User: The target is a response regulatory domain-containing protein from Azorhizobium, possibly just one domain of it, and the binder is a nanobody.

Target: MASAAYRPDLSDASPTVLVAEDDAFLRLMIADALRDAGITVIEAATADEAFTALAAGLVVHAVFTDVRMPGSMDGVELRRRLGAHWPDLPVVVTSGDLDPTVAAQLPDFVAKPYDLETVVVLILDRLRG

Starting design: QVQLVESGGRLVQTGGSLRLSCAASGDVDSILIMGWFRQAPGKEREFVAAIRSVGGRTYYADSVAGRFTISRDNAKNTVALQMNSLKPEDTAIYYCAALAYPGGGGFEDYWGQGTQVTVSS

Here is the predicted structure of the unmutated complex.
């Protein structure tokens, strides 16, 4: 849990995390918590927006994505596409209503509702390793 | 469930001030963040300001930063939006909104009915 200790110099080399979440308040809260931990956050309201940015050359070090979002793809599909293009990119998926059998096959899954600090710790851990 | 009721929208002149209020009732302890969105005719609804229930951290859209102030009265479960230096482009229906965690389920969004703000030149 506490294995991913924050270091002050991370802010100078700021890892970048892409947050894909269509709920504006939830996106604000999680982005704010990540930024407080020294992370640069890029926000997207849809999986399509997130994928388009990455395909256009945006460099990120991890992705935190909801499953259900407006548009042509959901977060499970986003994760699958990202794994195909960037196999080493950590993708953490969150949902309140994902089929448990699908959720069990995701390497990094966080059920909604989540505690913000738990997500921050998980993301920091994935950024280090 | 949470119910949100806005008040205070009216006609004001450019450069004027107006205070909106939003009263929350029902399962108010489940509210994580409350705030305001607005929708001008023919435009998409946009975020204006929000305040967290715990800690009281505030958030503002760039278009209103420095002019609008959001505050919360926890004893009355109300959130206020003080709008100063109003411009015609602030004309919109203002909606109070809340994100809550009612327990046992997922996150839930709640919306008020909206209150009209009109800024005349």
């Amino acid at each position: 849990m506490a294995s991913a200790a924050y270091r002050p110099d991370l802010s100078d080399a700021s890892p970048t995390v892409l947050v894909a979440e269509d709920d504006a308040f939830l996106r604000l809260m999680i982005a704010d918590a990540l930024r407080d931990a020294g992370i640069t956050v890029i926000e997207a309201a849809t999986a399509d927006e997130a994928f388009t940015a990455l395909a256009a050359g945006l460099v990120v070090h991890a992705v935190f994505t909801d499953v259900r979002m407006p548009g042509s793809m959901d977060g499970v599909e986003l994760r699958r596409r990202l794994g195909a293009h960037w196999p080493d990119l950590p993708v953490v998926v969150t949902s309140g209503d994902l089929d448990p059998t699908v959720a069990a096959q995701l390497p990094d899954f966080v059920a909604k509702p989540y505690d913000l600090e738990t997500v921050v710790v998980l993301i920091l851990d994935r950024l280090r390793g | 469930q949470v119910q949100l009721v806005e008040s205070g929208g009216r006609l004001v002149q450019t450069g004027g001030s107006l205070r909106l209020s939003c009263a929350a009732s029902g399962d108010v302890d489940s509210i994580l963040i409350m705030g305001w969105f607005r929708q001008a005719p023919g435009k998409e609804r946009e975020f204006v300001a929000a305040i967290r229930s715990v800690g009281g951290r505030t958030y503002y859209a760039d278009s209103v930063a420095g002019r609008f102030t959001i505050s919360r009265d926890n004893a009355k479960n109300t959130v206020a939006l003080q709008m100063n230096s109003l411009k015609p482009e602030d004309t919109a229906i203002y909606y109070c909104a809340a994100l809550a965690y009612p327990g046992g389920g997922g996150f839930e969004d709640y919306w008020g009915q909206g209150t009209q703000v009109t800024v005349s030149s």

How does this design sit on the target?

Advisor: It covers a helical stretch and nearby loops. Every structure and outcome here is a computed prediction, untested by experiment. Numbering is sequential along each chain, with no antibody scheme.

The binder's Ile33, Phe37, Phe47, Ala50, Ala97 and Leu99 gather around the target's Phe25. CDR1 and CDR2 meet the target's Met29, and CDR2 also reaches its Asp32 and Asp36. CDR3 lies against the target's Leu26 and the loop from Lys112 to Tyr114.

User: The binder's Phe107, in CDR3, rests on the target's Leu26, Lys112, Pro113 and Tyr114. With isoleucine in place of Phe107, is binding tighter or looser?

Advisor: Looser, by prediction. Isoleucine keeps Leu26 and Pro113 but loses Lys112 and Tyr114, probably because a short, branched side chain cannot span what a flat ring covers. The starting design remains the baseline.

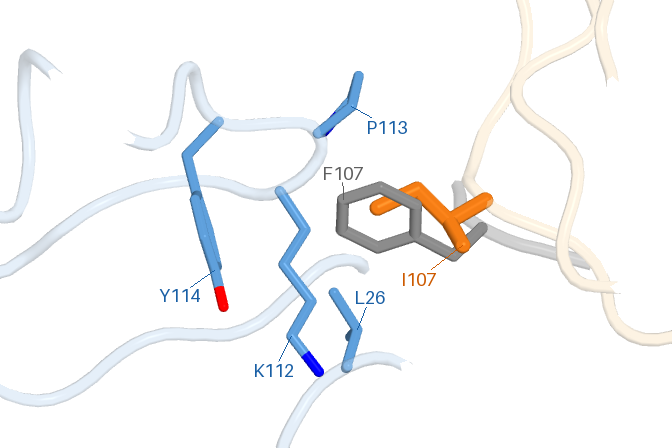
Isoleucine in place of Phe107 beside the target's Leu26, Lys112, Pro113 and Tyr114, with the old side chain gray, the new one orange and target residues blue. These views use one predicted model apiece and draw its polar contacts as dashes; the discussion ignores those that don't recur across predictions.

User: Gly35, in the binder's CDR1, just grazes the target's Phe25. Would a mutant with arginine in place of Gly35 outcompete the baseline?

Advisor: No, it is predicted to lose by a wide margin, and it has no reliable placement on the target. Glycine probably leaves room for Phe25 that a long, charged side chain would fill. Glycine stays.

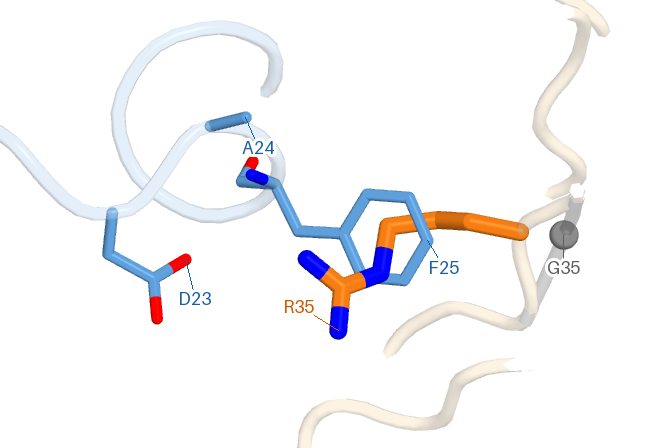
Arginine in place of Gly35, overlaid on the earlier pose near the target's Asp23, Ala24 and Phe25.

User: The binder's Ile33, also in CDR1, lies against the target's Phe25 and Met29. Would binding suffer with threonine in place of Ile33?

Advisor: Yes, predicted binding suffers badly, and no dependable pose emerges. Threonine branches like isoleucine but is smaller and polar, which likely makes it a poor partner for two greasy side chains. The edit is dropped.

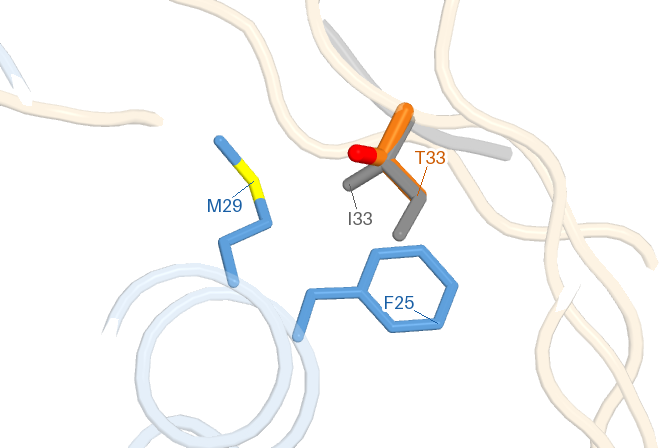
Threonine in place of Ile33, with the target's Phe25 and Met29.

User: Back to the binder's Phe107, on the target's Leu26 and Lys112 to Tyr114. Does tyrosine in place of Phe107 tighten or loosen binding?

Advisor: It tightens predicted binding, and this mutant becomes the baseline. Tyrosine still covers Leu26, Lys112 and Pro113, and now hydrogen bonds to the backbone of Tyr114. Keeping the ring while adding a polar contact may explain the gain in this design.

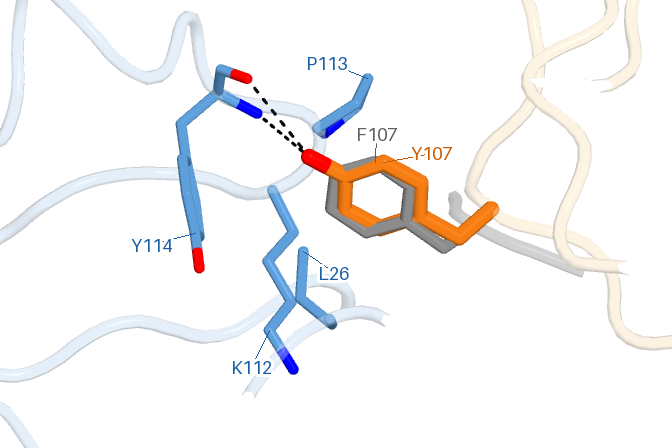
Tyrosine in place of Phe107, with the target's Leu26, Lys112, Pro113 and Tyr114.

User: Would leucine in place of Ile33, the binder residue against the target's Phe25 and Met29, outcompete this baseline?

Advisor: No, it would be expected to lose, so isoleucine stays. Leucine touches the same two residues, and the binder's Arg52 even gains a salt bridge to the target's Asp32. The contacts don't explain the loss, though taken with threonine it suggests that shape matters here as well as greasiness.

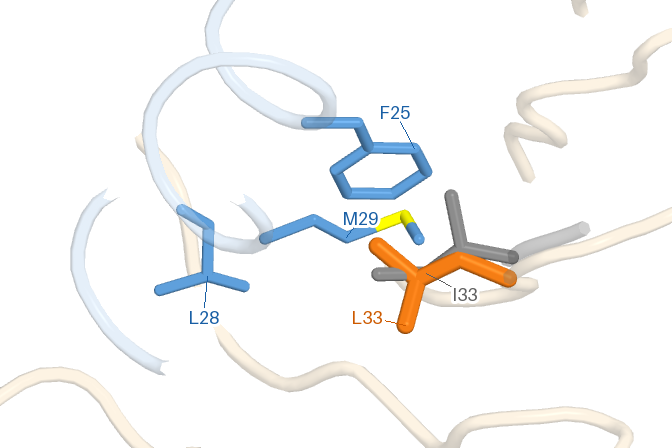
Leucine in place of Ile33, with the target's Phe25, Leu28 and Met29.

User: In the baseline, the binder's Arg52 in CDR2 leans on the target's Met29. Would lysine in place of Arg52 hurt binding?

Advisor: Yes, modelled binding weakens. Lysine forms a salt bridge with the target's Asp32 but gives up Met29. Arginine's broad, flat end against the methionine may be worth more than an extra charge pair, which must compete with water. Arginine is kept.

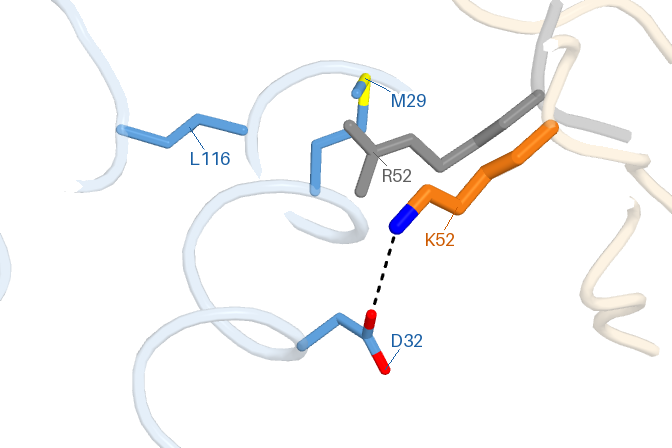
Lysine in place of Arg52, with the target's Met29, Asp32 and Leu116.

User: Now several binder edits together: threonine in place of Val28 in CDR1, isoleucine in place of Val54 and phenylalanine in place of Tyr59 in CDR2, and serine in place of Gly103 in CDR3. Only Tyr59 has steady contacts, lying on the target's Leu28 and Asp32 and hydrogen bonding to the latter. Tighter or looser?

Advisor: Tighter, as predicted, and all four edits enter the baseline. Phe59 still lies on Leu28 and Asp32 without the hydrogen bond, so that bond appears dispensable. The other three still make no lasting contact. The contacts don't account for the gain, and no single edit can take the credit.

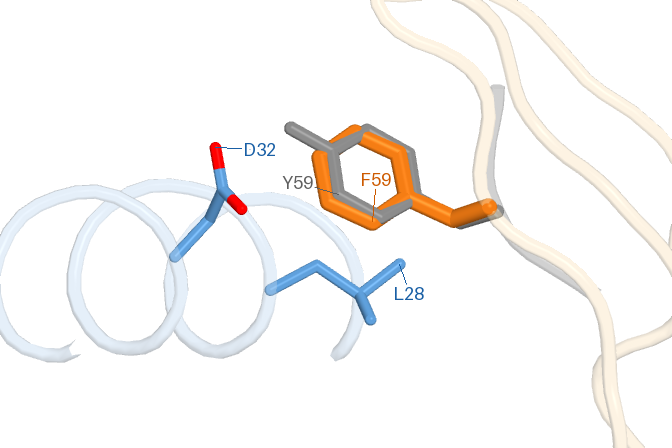
Phenylalanine in place of Tyr59, with the target's Leu28 and Asp32.

User: The binder's Arg57, in CDR2, rests against the target's Asp32 and forms salt bridges with it and Asp36. Would methionine in place of Arg57 beat the baseline?

Advisor: No, the prediction has it losing. Methionine only brushes Asp32, and both salt bridges vanish. This acidic patch seems to need a positive charge, which a long neutral chain cannot supply. Arginine stays.

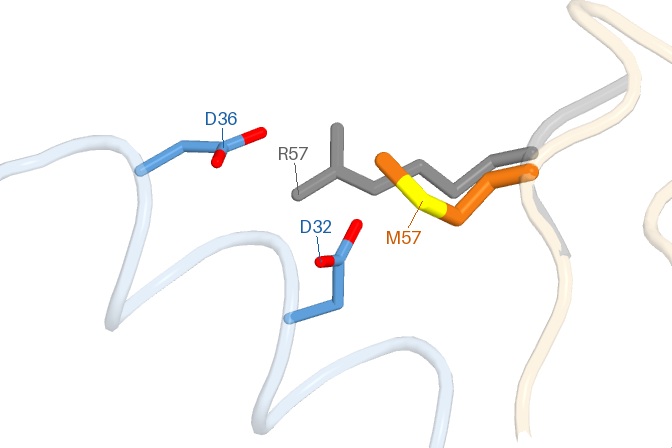
Methionine in place of Arg57, with the target's Asp32 and Asp36.

User: Take a mutant with threonine in place of Leu32, asparagine in place of Phe59, methionine in place of Ala98 and valine in place of Tyr107. In order, those binder residues touch the target's Met29; its Leu28 and Asp32; its Phe25, faintly; and its Leu26 and Lys112 to Tyr114. Would binding suffer?

Advisor: Yes, severely in the prediction, which yields no trustworthy pose. Two rings and a leucine give way to smaller residues, while extra bulk arrives near Phe25. Any of these could contribute, and their effects cannot be separated. None is carried forward.

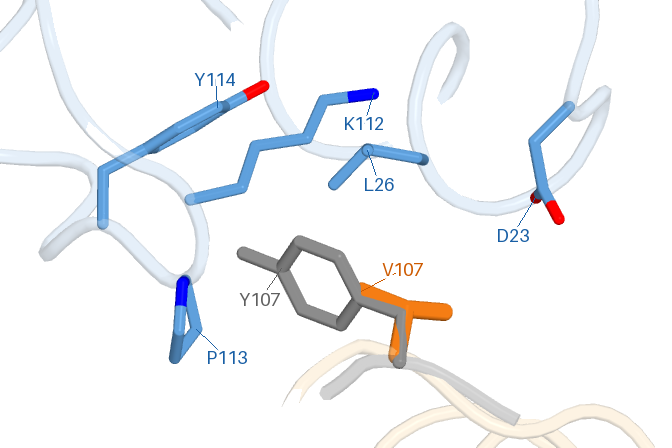
Valine in place of Tyr107, overlaid on the earlier pose near the target's Asp23, Leu26, Lys112, Pro113 and Tyr114.

User: The binder's Ala50, in CDR2, sits against the target's Phe25. Does serine in place of Ala50 bind more tightly or more loosely?

Advisor: More loosely, according to the prediction. Serine still touches Phe25, but its hydroxyl probably pays a price for leaving water to enter a nonpolar pocket. The baseline keeps alanine.

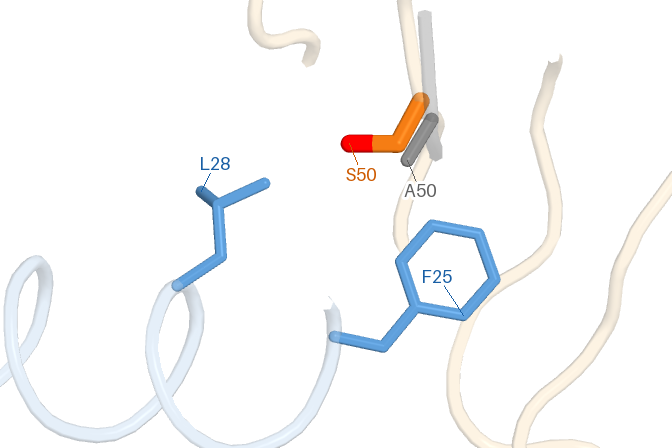
Serine in place of Ala50, with the target's Phe25 and Leu28.

User: Consider lysine in place of Leu32, valine in place of Ile33, proline in place of Gly35 and asparagine in place of Asp109. The binder's Leu32 and Ile33 touch the target's Met29, Ile33 and Gly35 meet its Phe25, and Asp109 in CDR3 sits near its like-charged Asp23. Would this mutant outcompete the baseline?

Advisor: No, it is expected to fall far behind, with no convincing pose. Adding charge beside Met29, trimming the cover over Phe25 and forcing proline into the backbone could each do harm, but the blame cannot be assigned. All four edits are dropped.

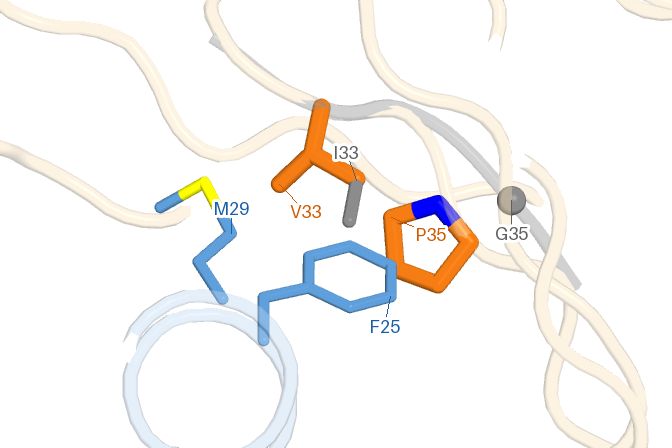
Valine in place of Ile33 and proline in place of Gly35, overlaid on the earlier pose near the target's Phe25 and Met29.

User: The binder's Tyr101, in CDR3, rests on the target's Pro113. Would binding suffer with valine in place of Tyr101?

Advisor: No, predicted binding actually improves, and this mutant is the new baseline. Valine still touches Pro113, so a compact nonpolar group seems sufficient. It might let the loop settle more comfortably, but the contacts show no clear cause.

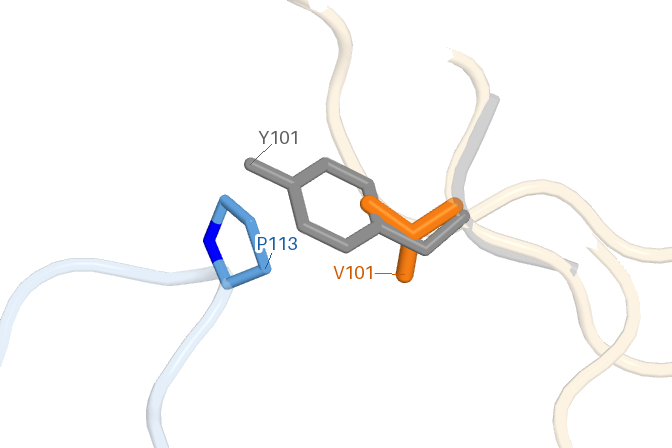
Valine in place of Tyr101, with the target's Pro113.

User: The binder's Tyr107 covers the target's Leu26, Lys112 and Pro113 and bonds to the backbone of its Tyr114. Is binding tighter or looser with lysine in place of Tyr107?

Advisor: Much looser, as modelled. Lysine holds on to Leu26 alone and brings a positive charge close to the target's Lys112. Lost ring contact and repulsion probably add up. Tyrosine stays.

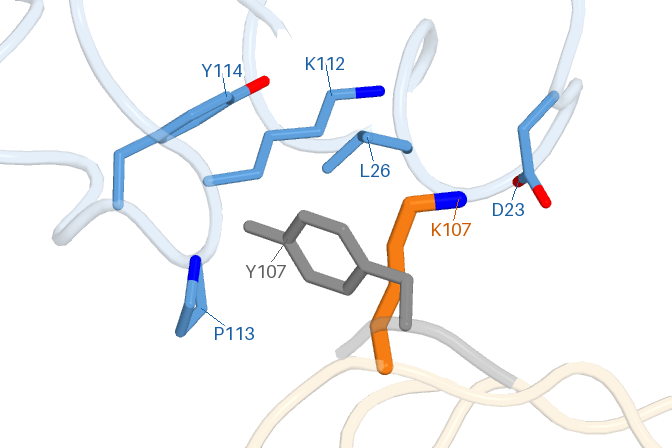
Lysine in place of Tyr107, with the target's Asp23, Leu26, Lys112, Pro113 and Tyr114.

User: From that same tyrosine, with its ring contacts and hydrogen bond, would phenylalanine in place of Tyr107 outcompete the baseline?

Advisor: Plausibly not; they look evenly matched in the prediction, so the baseline stands. Phenylalanine lies on the target's Leu26, Lys112, Pro113 and Tyr114 without the hydrogen bond. Tyrosine's earlier advantage does not show in this altered background, which suggests the ring matters more than the hydroxyl.

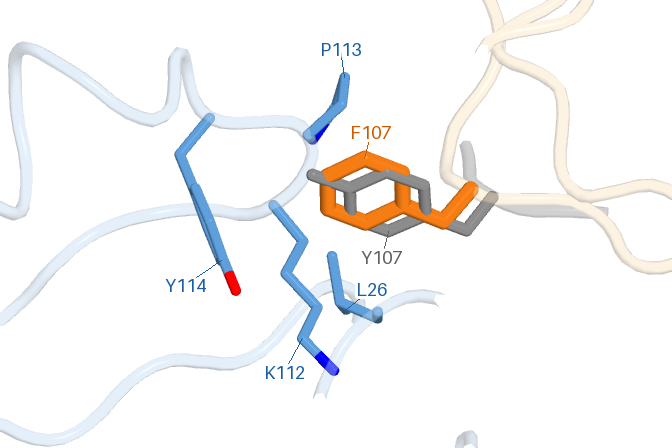
Phenylalanine in place of Tyr107, with the target's Leu26, Lys112, Pro113 and Tyr114.

User: The binder's Asp109 sits close to the target's Asp23, both negative. Would lysine in place of Asp109 hurt binding?

Advisor: No, predicted binding holds about steady. Lysine forms a salt bridge with Asp23 and touches the target's Phe25, yet brings no clear gain. Water may screen these charges enough that neither pairing counts for much. Aspartate is kept.

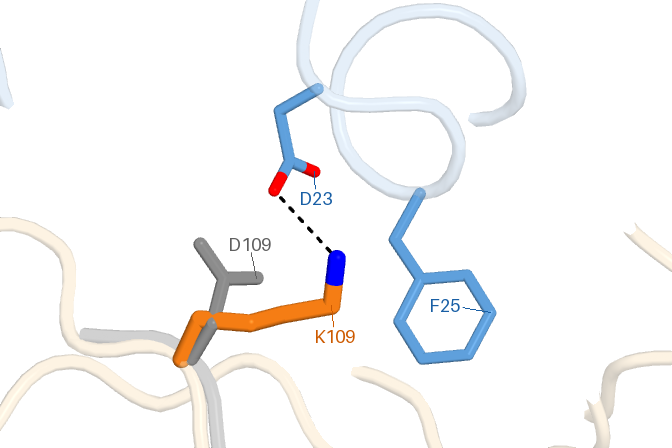
Lysine in place of Asp109, with the target's Asp23 and Phe25.

User: Which design comes out best overall?

Advisor: The one carrying Thr28, Ile54, Phe59, Val101, Ser103 and Tyr107. It is predicted to bind far better than the starting design, with a confidently modelled interface.

Final design: QVQLVESGGRLVQTGGSLRLSCAASGDTDSILIMGWFRQAPGKEREFVAAIRSIGGRTFYADSVAGRFTISRDNAKNTVALQMNSLKPEDTAIYYCAALAVPSGGGYEDYWGQGTQVTVSS

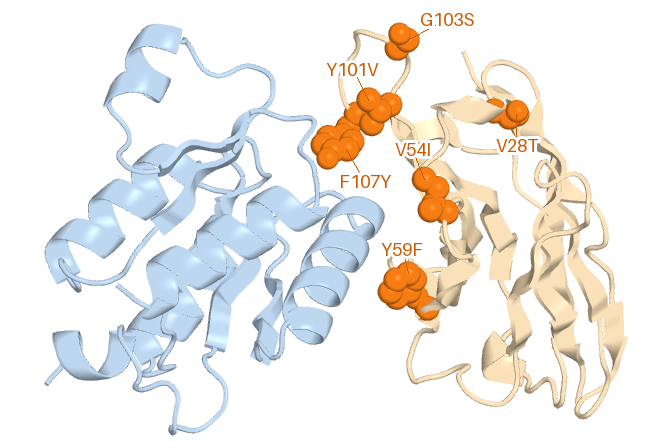
The whole final complex, with the target pale blue, the binder pale orange and side chains that differ from the start as orange spheres.

User: What does this target want from a binder?

Advisor: The predictions favor a close-fitting nonpolar pocket for the target's Phe25, lined by the binder's Ile33, Phe37, Phe47, Ala50, Ala97 and Leu99, with glycine leaving room at 35. The target's Met29 is covered by the binder's Leu32, Ile33 and Arg52, and its Asp32 and Asp36 favor a positive partner in Arg57. A ring at binder position 59 lies over the target's Leu28 and needs no hydroxyl. The target's Leu26 and its Lys112 to Tyr114 loop favor tyrosine or phenylalanine at binder position 107, while compact valine at 101 suits its Pro113.

The predictions argue against polar groups at binder positions 33 and 50, a bulky charged residue at 35, losing the charge at 57, and replacing the ring at 107, especially with lysine. They also give no reason to trade snug packing for a new salt bridge.